The binder covered a broad face of the target, a DUF3261 domain-containing protein from Oceanispirochaeta sp. M1. That surface was mostly strands, rich in tyrosines and aliphatic side chains, with adjoining loops and short helical stretches. Everything said here about structures and binding comes from computational prediction rather than measurement.

Target: MFSCTSVKKTDDEIKPVVYITDDIQLELPDLELLDENLEMQQIIDGRYKDKTYTMPAYLLLNRQEISIVVFTALGNTVYELYYSGGEVKSSGLSSVVISNPLYMIADLQFCYYPEDSLKEIMDDAGIRMEVQTLEGGWTRQFFADDDLIIEIKRVNNILEYTNYLRDYSYRIEEYPV

Starting 73-residue minibinder: MADDENSVLSPEMRERIRKNAPTFKEILRKHYGDEYDEMMEAVEQGDIDVVEREIRGAVRFFAEFFPGFFGNQ

Structure prediction before any mutation:
């Protein structure tokens, strides 16, 4: 994070960005690069280091917006996230403990954006993206200076996202609406 | 903060979720098994401790997961 003091030049070029590594900024891809309308119910098994939690979720992802709602198993809303026009908004009980929801948007984009569009965006940022076709799916691997930092594997309705750099992962069971 | 006035979801999105809730419950029952029915029955009988524990677990996970590693500033 930059300091609490404002820097005028930084404000002039405000774009939705995340740090894909501690040193590399990535501008988030435009929603208009999406070529599908995805709407699904998900069971997300999240892991951070040695801690796990299962989060039911509802995802809408298309050229107009990315919206995700996270629930408890009982159906109570824990977190809501809306992203459109380069801006992110969030609500729900967990919104007060999440400092930058753009990282969740980025992870969803790495999982669900078209391969060719992602590769171009990653190449521009200096991240090498490699893809392998599997029976019933694919893998996506992202490298910074030959270090594998993120790996995504999808086979049938199971998507597994691992961020090696930051030691977290998701296993997502996908149920299209 | 968590009420409808503070919701960031469009009315259309909330309606989609509501319309698909029965299907989602079937998915959750398959995933959690008999434990799901036990939890839902306890909630229907007024056991709010079950609800509070589920919410607290989720909030704790996000607190430990997101502020430490996605808040780069």
């Amino acid at each position: 994070m930059f300091s609490c003091t404002s820097v005028k030049k930084t404000d002039d070029e405000i774009k939705p960005v995340v740090y894909i590594t501690d040193d590399i900024q990535l501008e988030l891809p435009d929603l208009e690069l999406l070529d599908e309308n995805l709407e699904m119910q998900q069971i997300i098994d999240g892991r951070y280091k040695d801690k796990t939690y299962t989060m039911p979720a509802y995802l809408l992802l298309n050229r107009q917006e990315i919206s995700i709602v996270v629930f408890t198993a009982l159906g109570n809303t824990v977190y809501e996230l809306y992203y459109s026009g380069g801006e992110v908004k969030s609500s729900g009980l967990s919104s007060v403990v999440i400092s930058n929801p753009l990282y969740m948007i980025a992870d969803l984009q790495f999982c669900y954006y078209p391969e060719d569009s992602l590769k171009e965006i990653m190449d521009d940022a200096g991240i090498r993206m490699e893809v392998q076709t599997l029976e019933g799916g694919w893998t996506r691997q992202f490298f910074a200076d030959d270090d594998l930092i993120i790996e995504i594997k999808r086979v049938n309705n199971i998507l597994e996202y691992t961020n090696y750099l930051r030691d977290y992962s998701y296993r997502i069971e996908e149920y299209p609406v | 903060m968590a009420d409808d006035e503070n919701s960031v979801l469009s009315p259309e999105m909330r309606e989609r979720i509501r319309k698909n809730a029965p299907t989602f419950k079937e998915i959750l029952r398959k995933h959690y098994g008999d434990e799901y029915d036990e939890m839902m029955e306890a909630v229907e009988q007024g056991d709010i401790d079950v609800v509070e524990r589920e919410i607290r677990g989720a909030v704790r996970f996000f607190a430990e997961f997101f502020p430490g590693f996605f808040g780069n500033q």

The binder laid an N-terminal loop and three helices against this face, with helices 1 and 3 making most of the contacts. Each variant was compared with the template, meaning the best design up to that point. All substitutions are in the binder.

Phe69 to Ala, Phe70 to Arg and Asn72 to Leu left predicted binding unchanged. The two phenylalanines, at the end of helix 3, had rested on the target's Tyr48, Tyr103, Arg166 and Tyr168. Arg70 found no lasting partner, but Ala69 made a backbone hydrogen bond to target Ser99 and Leu72 took over Tyr103 and Arg166, which may have compensated.

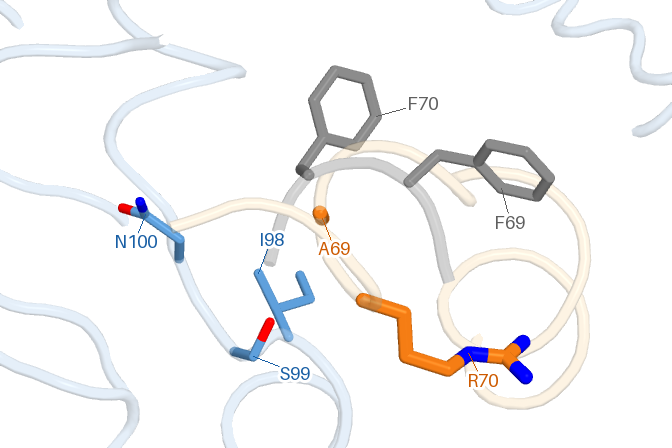
Phe69 to Ala and Phe70 to Arg near target Ile98, Ser99 and Asn100, with the old binder overlaid on the new pose, old side chains gray, new ones orange and target residues blue. Each close-up shows one of several predicted models, with close polar atoms joined by dashes; only those that persist from model to model count as bonds in the text.

With Val50 to Trp and Ala63 to Ile, predicted binding was weaker. Position 50 still only grazed target Leu74, and position 63 still met target Val97. The extra bulk bought nothing and may have nudged helix 3, since Glu54 and Ala58 lost their hold on target Tyr53.

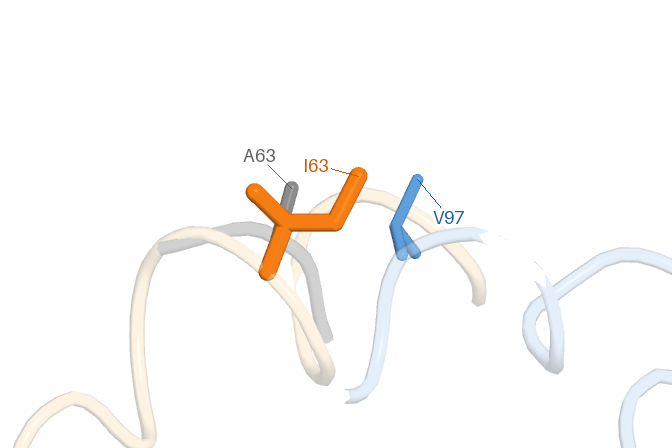
Ala63 to Ile beside target Val97.

Phe62 to Asp with Asn72 to Leu reduced predicted binding. Phe62, in helix 3, had filled a largely hydrophobic pocket lined by the target's Met55, Val70, Val78, Ser94 and Ile98. Asp62 touched only target Val96, and Leu72 made no steady contact. The aspartate was the likelier cause, as a carboxylate is costly to bury.

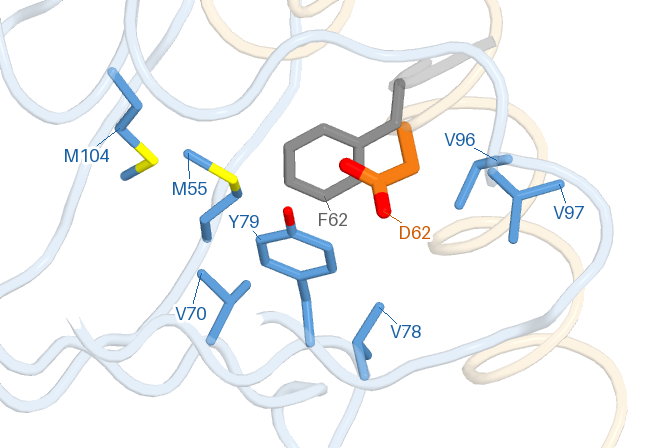
Phe62 to Asp among target Met55, Val70, Val78 and Val96.

Ile17 to Val, Asn20 to Phe and Val50 to Arg made no real difference to predicted binding. In helix 1, the shorter Val17 lost target Val69 but kept Tyr58 and Phe71. Phe20 gave up a hydrogen bond to target Tyr58 while still lying against it, and Arg50 stayed at the fringe.

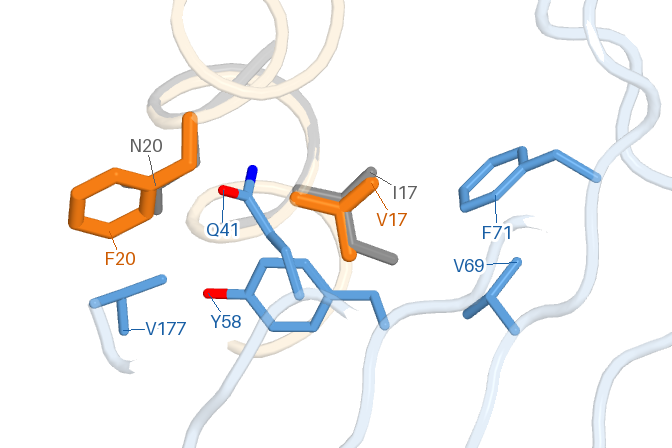
Asn20 to Phe and Ile17 to Val with target Gln41, Tyr58, Val69 and Phe71.

Predicted binding was also unchanged by Ala2 to Gln and Leu9 to Phe. In the N-terminal loop, Phe9 kept leucine's contacts with target Val69 and Glu80 and added Ser67 and Tyr82. Gln2 gained a hydrogen bond to target Ser91, but Val8 lost its own, so the loop seemed to trade contacts.

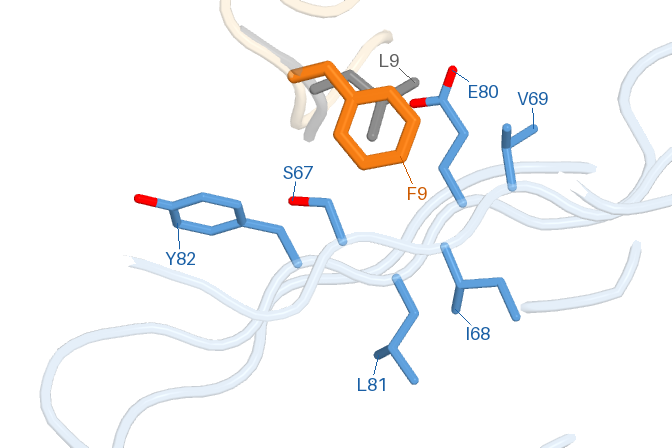
Leu9 to Phe near target Ser67, Val69, Glu80 and Tyr82.

Met1 to Asn and Pro67 to Leu kept predicted binding about level. Position 1 was free of the target either way. Leu67 lost proline's contact with target Val97, which suggested that this contact mattered little.

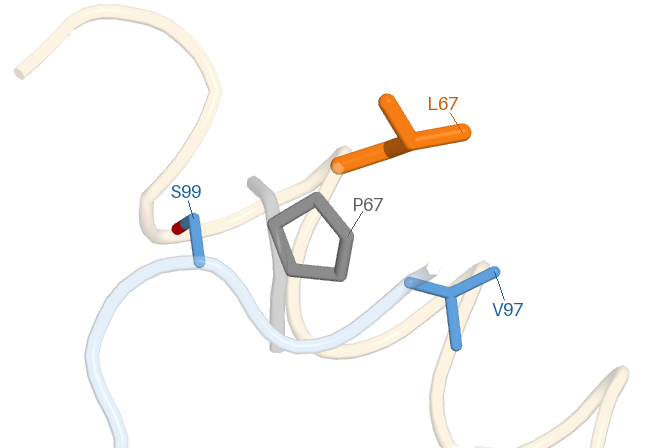
Pro67 to Leu near target Val97 and Ser99.

After Arg16 to Leu, Phe62 to Leu and Glu64 to Ala, predicted binding was essentially the same. Salt bridges from position 16 to target Glu39 and from 64 to target Lys51 disappeared, although Leu16 added packing on target Tyr58. Leu62 still reached the target's Met55, Ser94 and Ile98, so a smaller hydrophobe apparently sufficed.

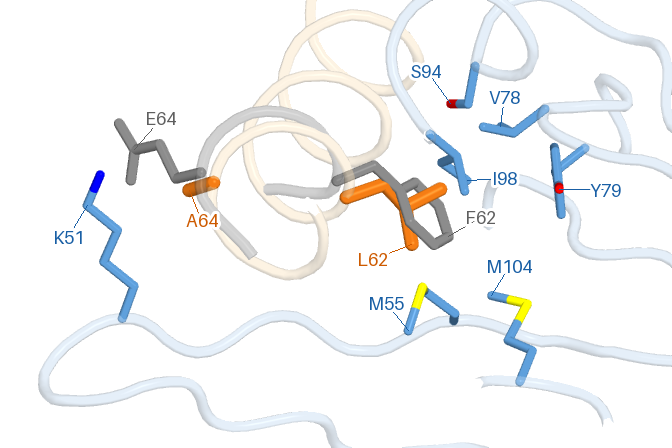
Phe62 to Leu and Glu64 to Ala with target Lys51, Met55, Ser94 and Ile98.

Phe24 to Tyr with Tyr36 to Phe was expected to hurt binding. Tyr24, in helix 1, kept its seat on the target's Gln41, Pro56, Ala57 and Phe71 and added hydrogen bonds to the backbone of Gln42 and Ala57. Position 36 brushed target Ala73 before and after. The contacts did not explain the loss, though burying a hydroxyl can cost more than its bonds repay.

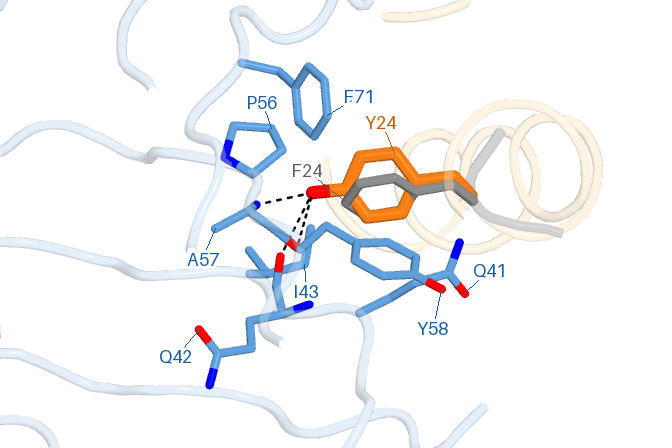
Phe24 to Tyr among target Gln41, Gln42, Pro56, Ala57 and Phe71.

Tyr32 to Phe, Met39 to Asn and Ile48 to Leu improved predicted binding, and this variant became the template. Phe32, in helix 1, kept target Ala73 and added Thr54. Asn39, in helix 2, still touched target Leu74, and position 48 stayed off the interface. A better fit of the bare ring was plausible, but no substitution was tested alone.

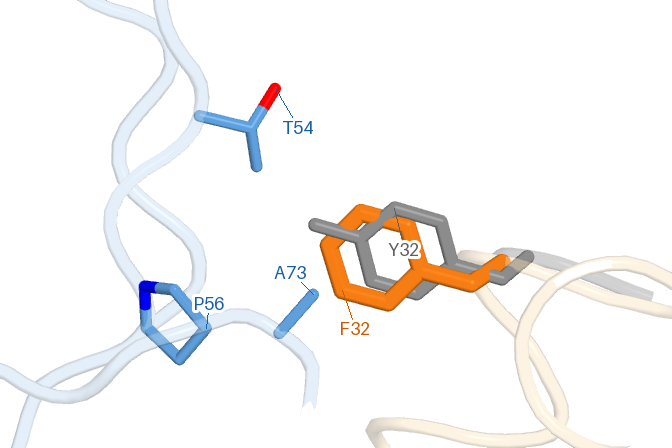
Tyr32 to Phe beside target Thr54, Pro56 and Ala73.

Against this new template, Phe32 to Ile, Met40 to Gln and Phe66 to Met gave weaker predicted binding. All three loosened their packing: position 32 on target Thr54 and Ala73, 40 on target Leu74, and 66 on target Ile98 and Met104. The loss could not be assigned to any one of them.

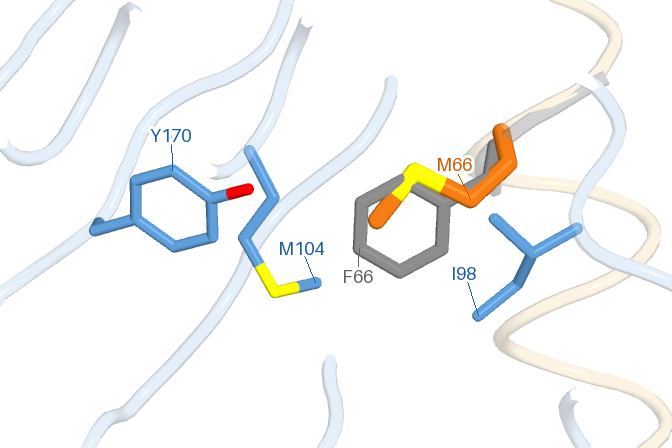
Phe66 to Met near target Ile98, Met104 and Tyr170.

Glu54 to Gln, Gly57 to Tyr and Phe65 to Ile left predicted binding where it was. Gln54 kept target Thr72 and Leu74, while Tyr57 gained packing on target Tyr53 and Met55 and a hydrogen bond to the Thr54 backbone. Ile65 left target Tyr168 and Tyr170 for Arg47 and Tyr53, so gains and losses may have cancelled.

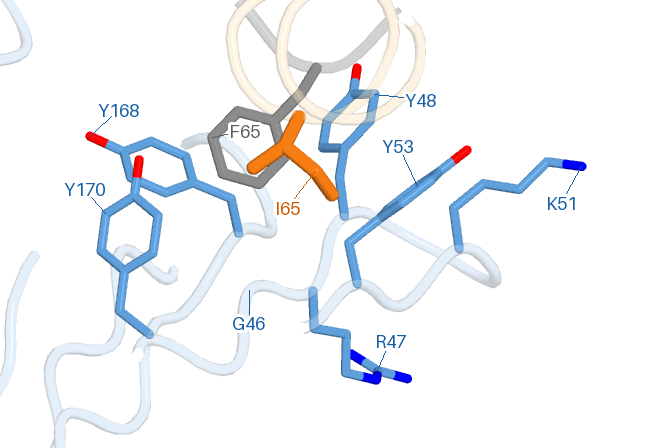
Phe65 to Ile among target Arg47, Tyr48, Tyr53, Tyr168 and Tyr170.

Predicted binding hardly moved with Phe62 to Tyr and Phe69 to Tyr. Tyr62 retained most of the pocket contacts, presumably because the ring was preserved. Tyr69 extended from target Tyr168 to Tyr103 and hydrogen-bonded to Arg166, without evident benefit.

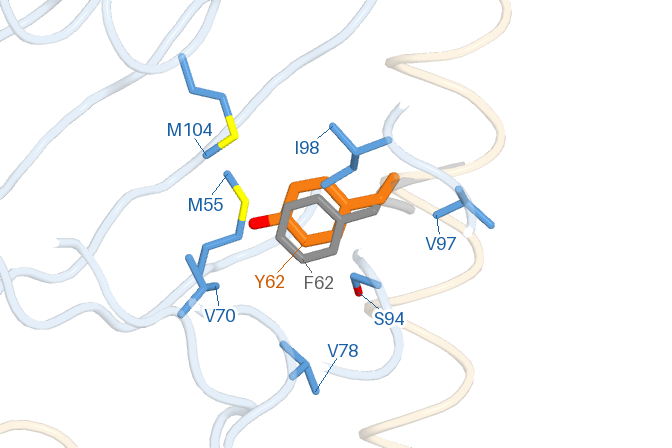
Phe62 to Tyr among target Met55, Val70, Ser94 and Ile98.

Leu9 to Asn, Arg16 to Glu and Phe62 to Gln made predicted binding far weaker. Asn9 lost target Val69 and Glu80. Glu16 lost the salt bridge to target Glu39, which it would tend to repel. Gln62 held only target Ser94, and its hydrogen bond there was probably a poor replacement for filling the pocket.

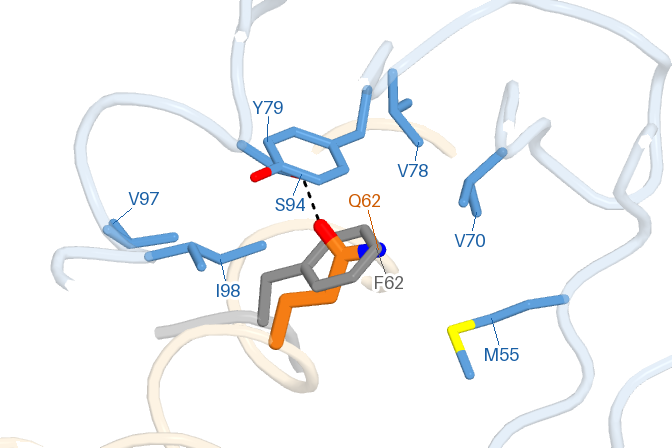
Phe62 to Gln with target Met55, Val70, Ser94 and Ile98.

His31 to Ala, Gly68 to Leu and Asn72 to Arg were neutral for predicted binding. Ala31 still touched target Ile43, so the imidazole seemed dispensable. Leu68 picked up target Tyr48, and Arg72 merely skimmed target Tyr19 and Asp22.

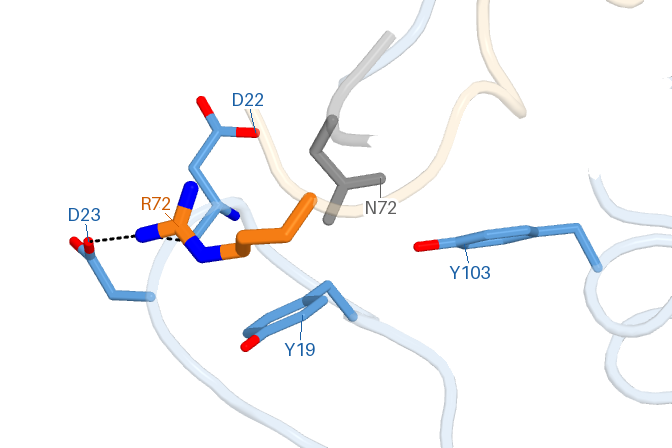
Asn72 to Arg near target Tyr19, Asp22 and Tyr103.

With Phe61 to Tyr, Phe65 to Tyr and Phe66 to Pro, predicted binding was unchanged. Both tyrosines kept most of their packing, and they hydrogen-bonded to the target's Arg47 backbone and Tyr170, respectively. Pro66 lost target Ile98 and Met104, so either those contacts were expendable or the new bonds made up for them.

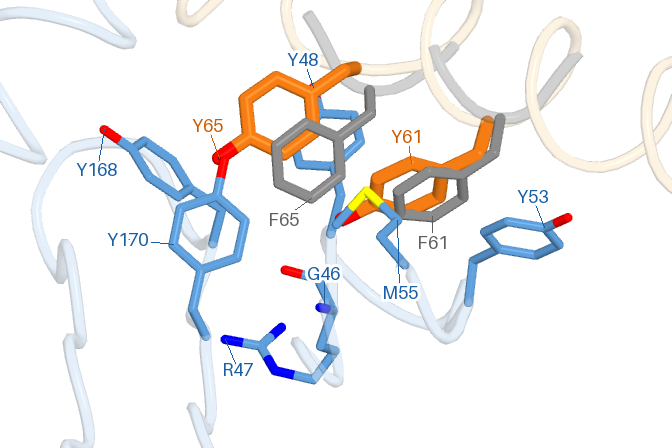
Phe61 to Tyr and Phe65 to Tyr with target Arg47, Tyr48, Tyr53 and Tyr170.

Leu9 to Asn, Met40 to Leu and Phe61 to Met reduced predicted binding. Asn9 exchanged its packing for a hydrogen bond to target Ser67, and Leu40 slipped away from target Leu74. Met61 kept only Tyr53 of a target patch that had included Gly46, Thr52 and Met55, suggesting that a flat ring covered it better.

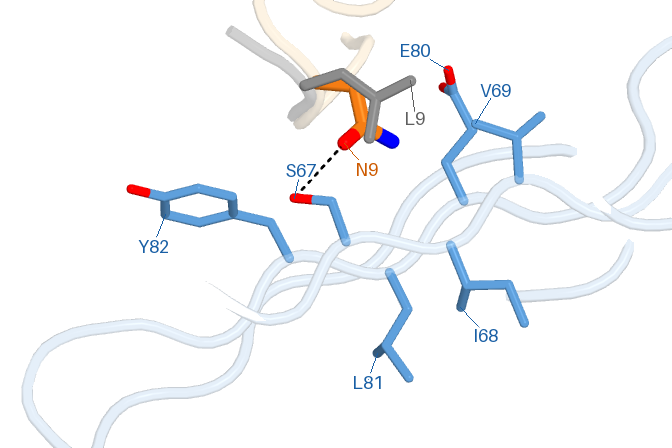
Leu9 to Asn near target Ser67, Val69 and Glu80.

Predicted binding was much weaker with Ser7 to Gln and Phe32 to Asn. Gln7 lost serine's hydrogen bond to target Glu80, while Asn32 lost target Thr54 and scarcely reached Ala73. Like the isoleucine result, this pointed to a preference for a ring at 32, although position 7 may have contributed.

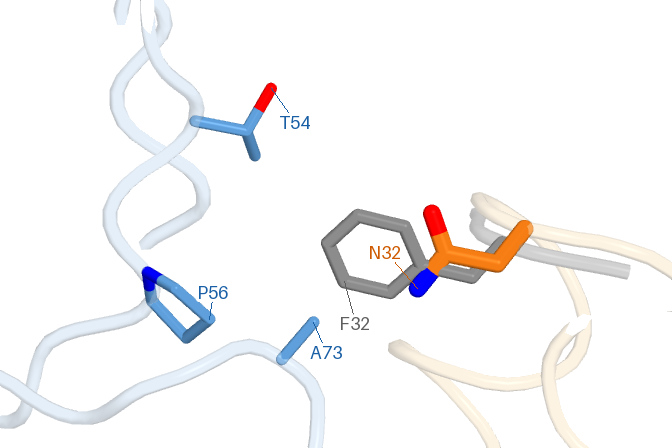
Phe32 to Asn beside target Thr54, Pro56 and Ala73.

Ala2 to Ile with Phe69 to Ala gave stronger predicted binding and became the template. Where Ala2 had no steady partner, Ile2 lay against the target's Thr77, Glu80, Ser91 and Gly92. Ala69 kept target Tyr168 and gained a backbone hydrogen bond to Tyr48, perhaps because removing the ring let the helix end approach. Either could have helped, although Ala69 had earlier been part of a neutral variant.

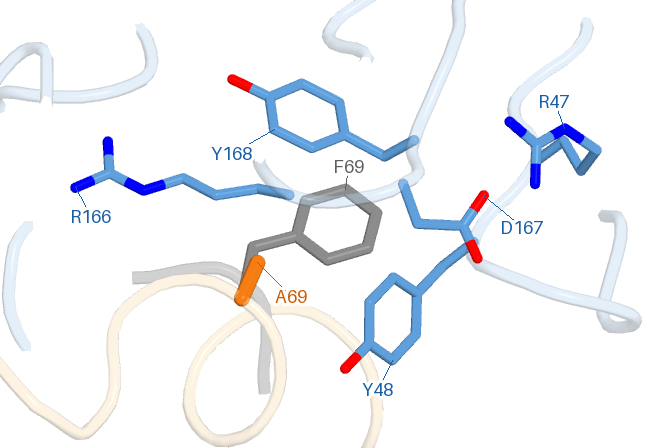
Phe69 to Ala near target Tyr48, Arg166 and Tyr168.

That design was the best overall, carrying Ala2 to Ile, Tyr32 to Phe, Met39 to Asn, Ile48 to Leu and Phe69 to Ala. Its predicted binding was far stronger than that of the starting design, and its interface was modelled with confidence.

Final design: MIDDENSVLSPEMRERIRKNAPTFKEILRKHFGDEYDENMEAVEQGDLDVVEREIRGAVRFFAEFFPGAFGNQ

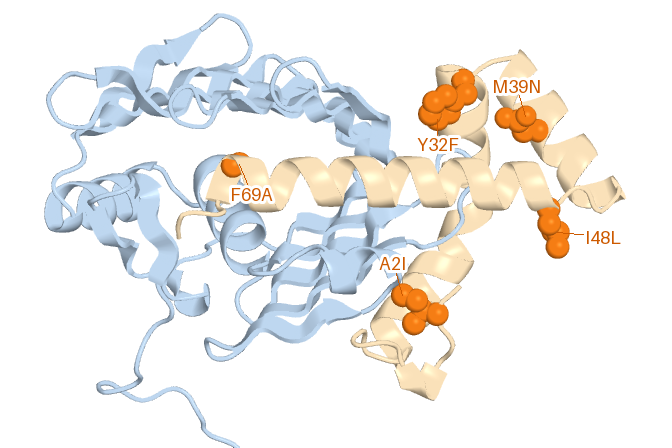
The final complex, with the target pale blue, the binder pale orange and side chains that differ from the start as orange spheres.

For this target, the predictions favored hydrophobic packing spread along the binder, though each preference was inferred from combined substitutions. Binder position 62 suited Phe, Leu or Tyr against target Met55 and Ile98, and 61 suited an aromatic ring on target Tyr53. Phe did best at 24, over target Pro56 and Phe71, and at 32, by target Thr54 and Ala73. Position 9 took Leu or Phe against target Val69, and Met was favored at 40 beside target Leu74. Ile2, Ser7 and a small residue at 69 were also worth keeping.

The predictions argued against Asp or Gln at 62, Asn at 9 or 32, an acid facing target Glu39, and perhaps extra bulk at 63. New side-chain hydrogen bonds brought no clear predicted gain, and variants that traded hydrophobic packing for them at 9 or 62 were expected to bind less well.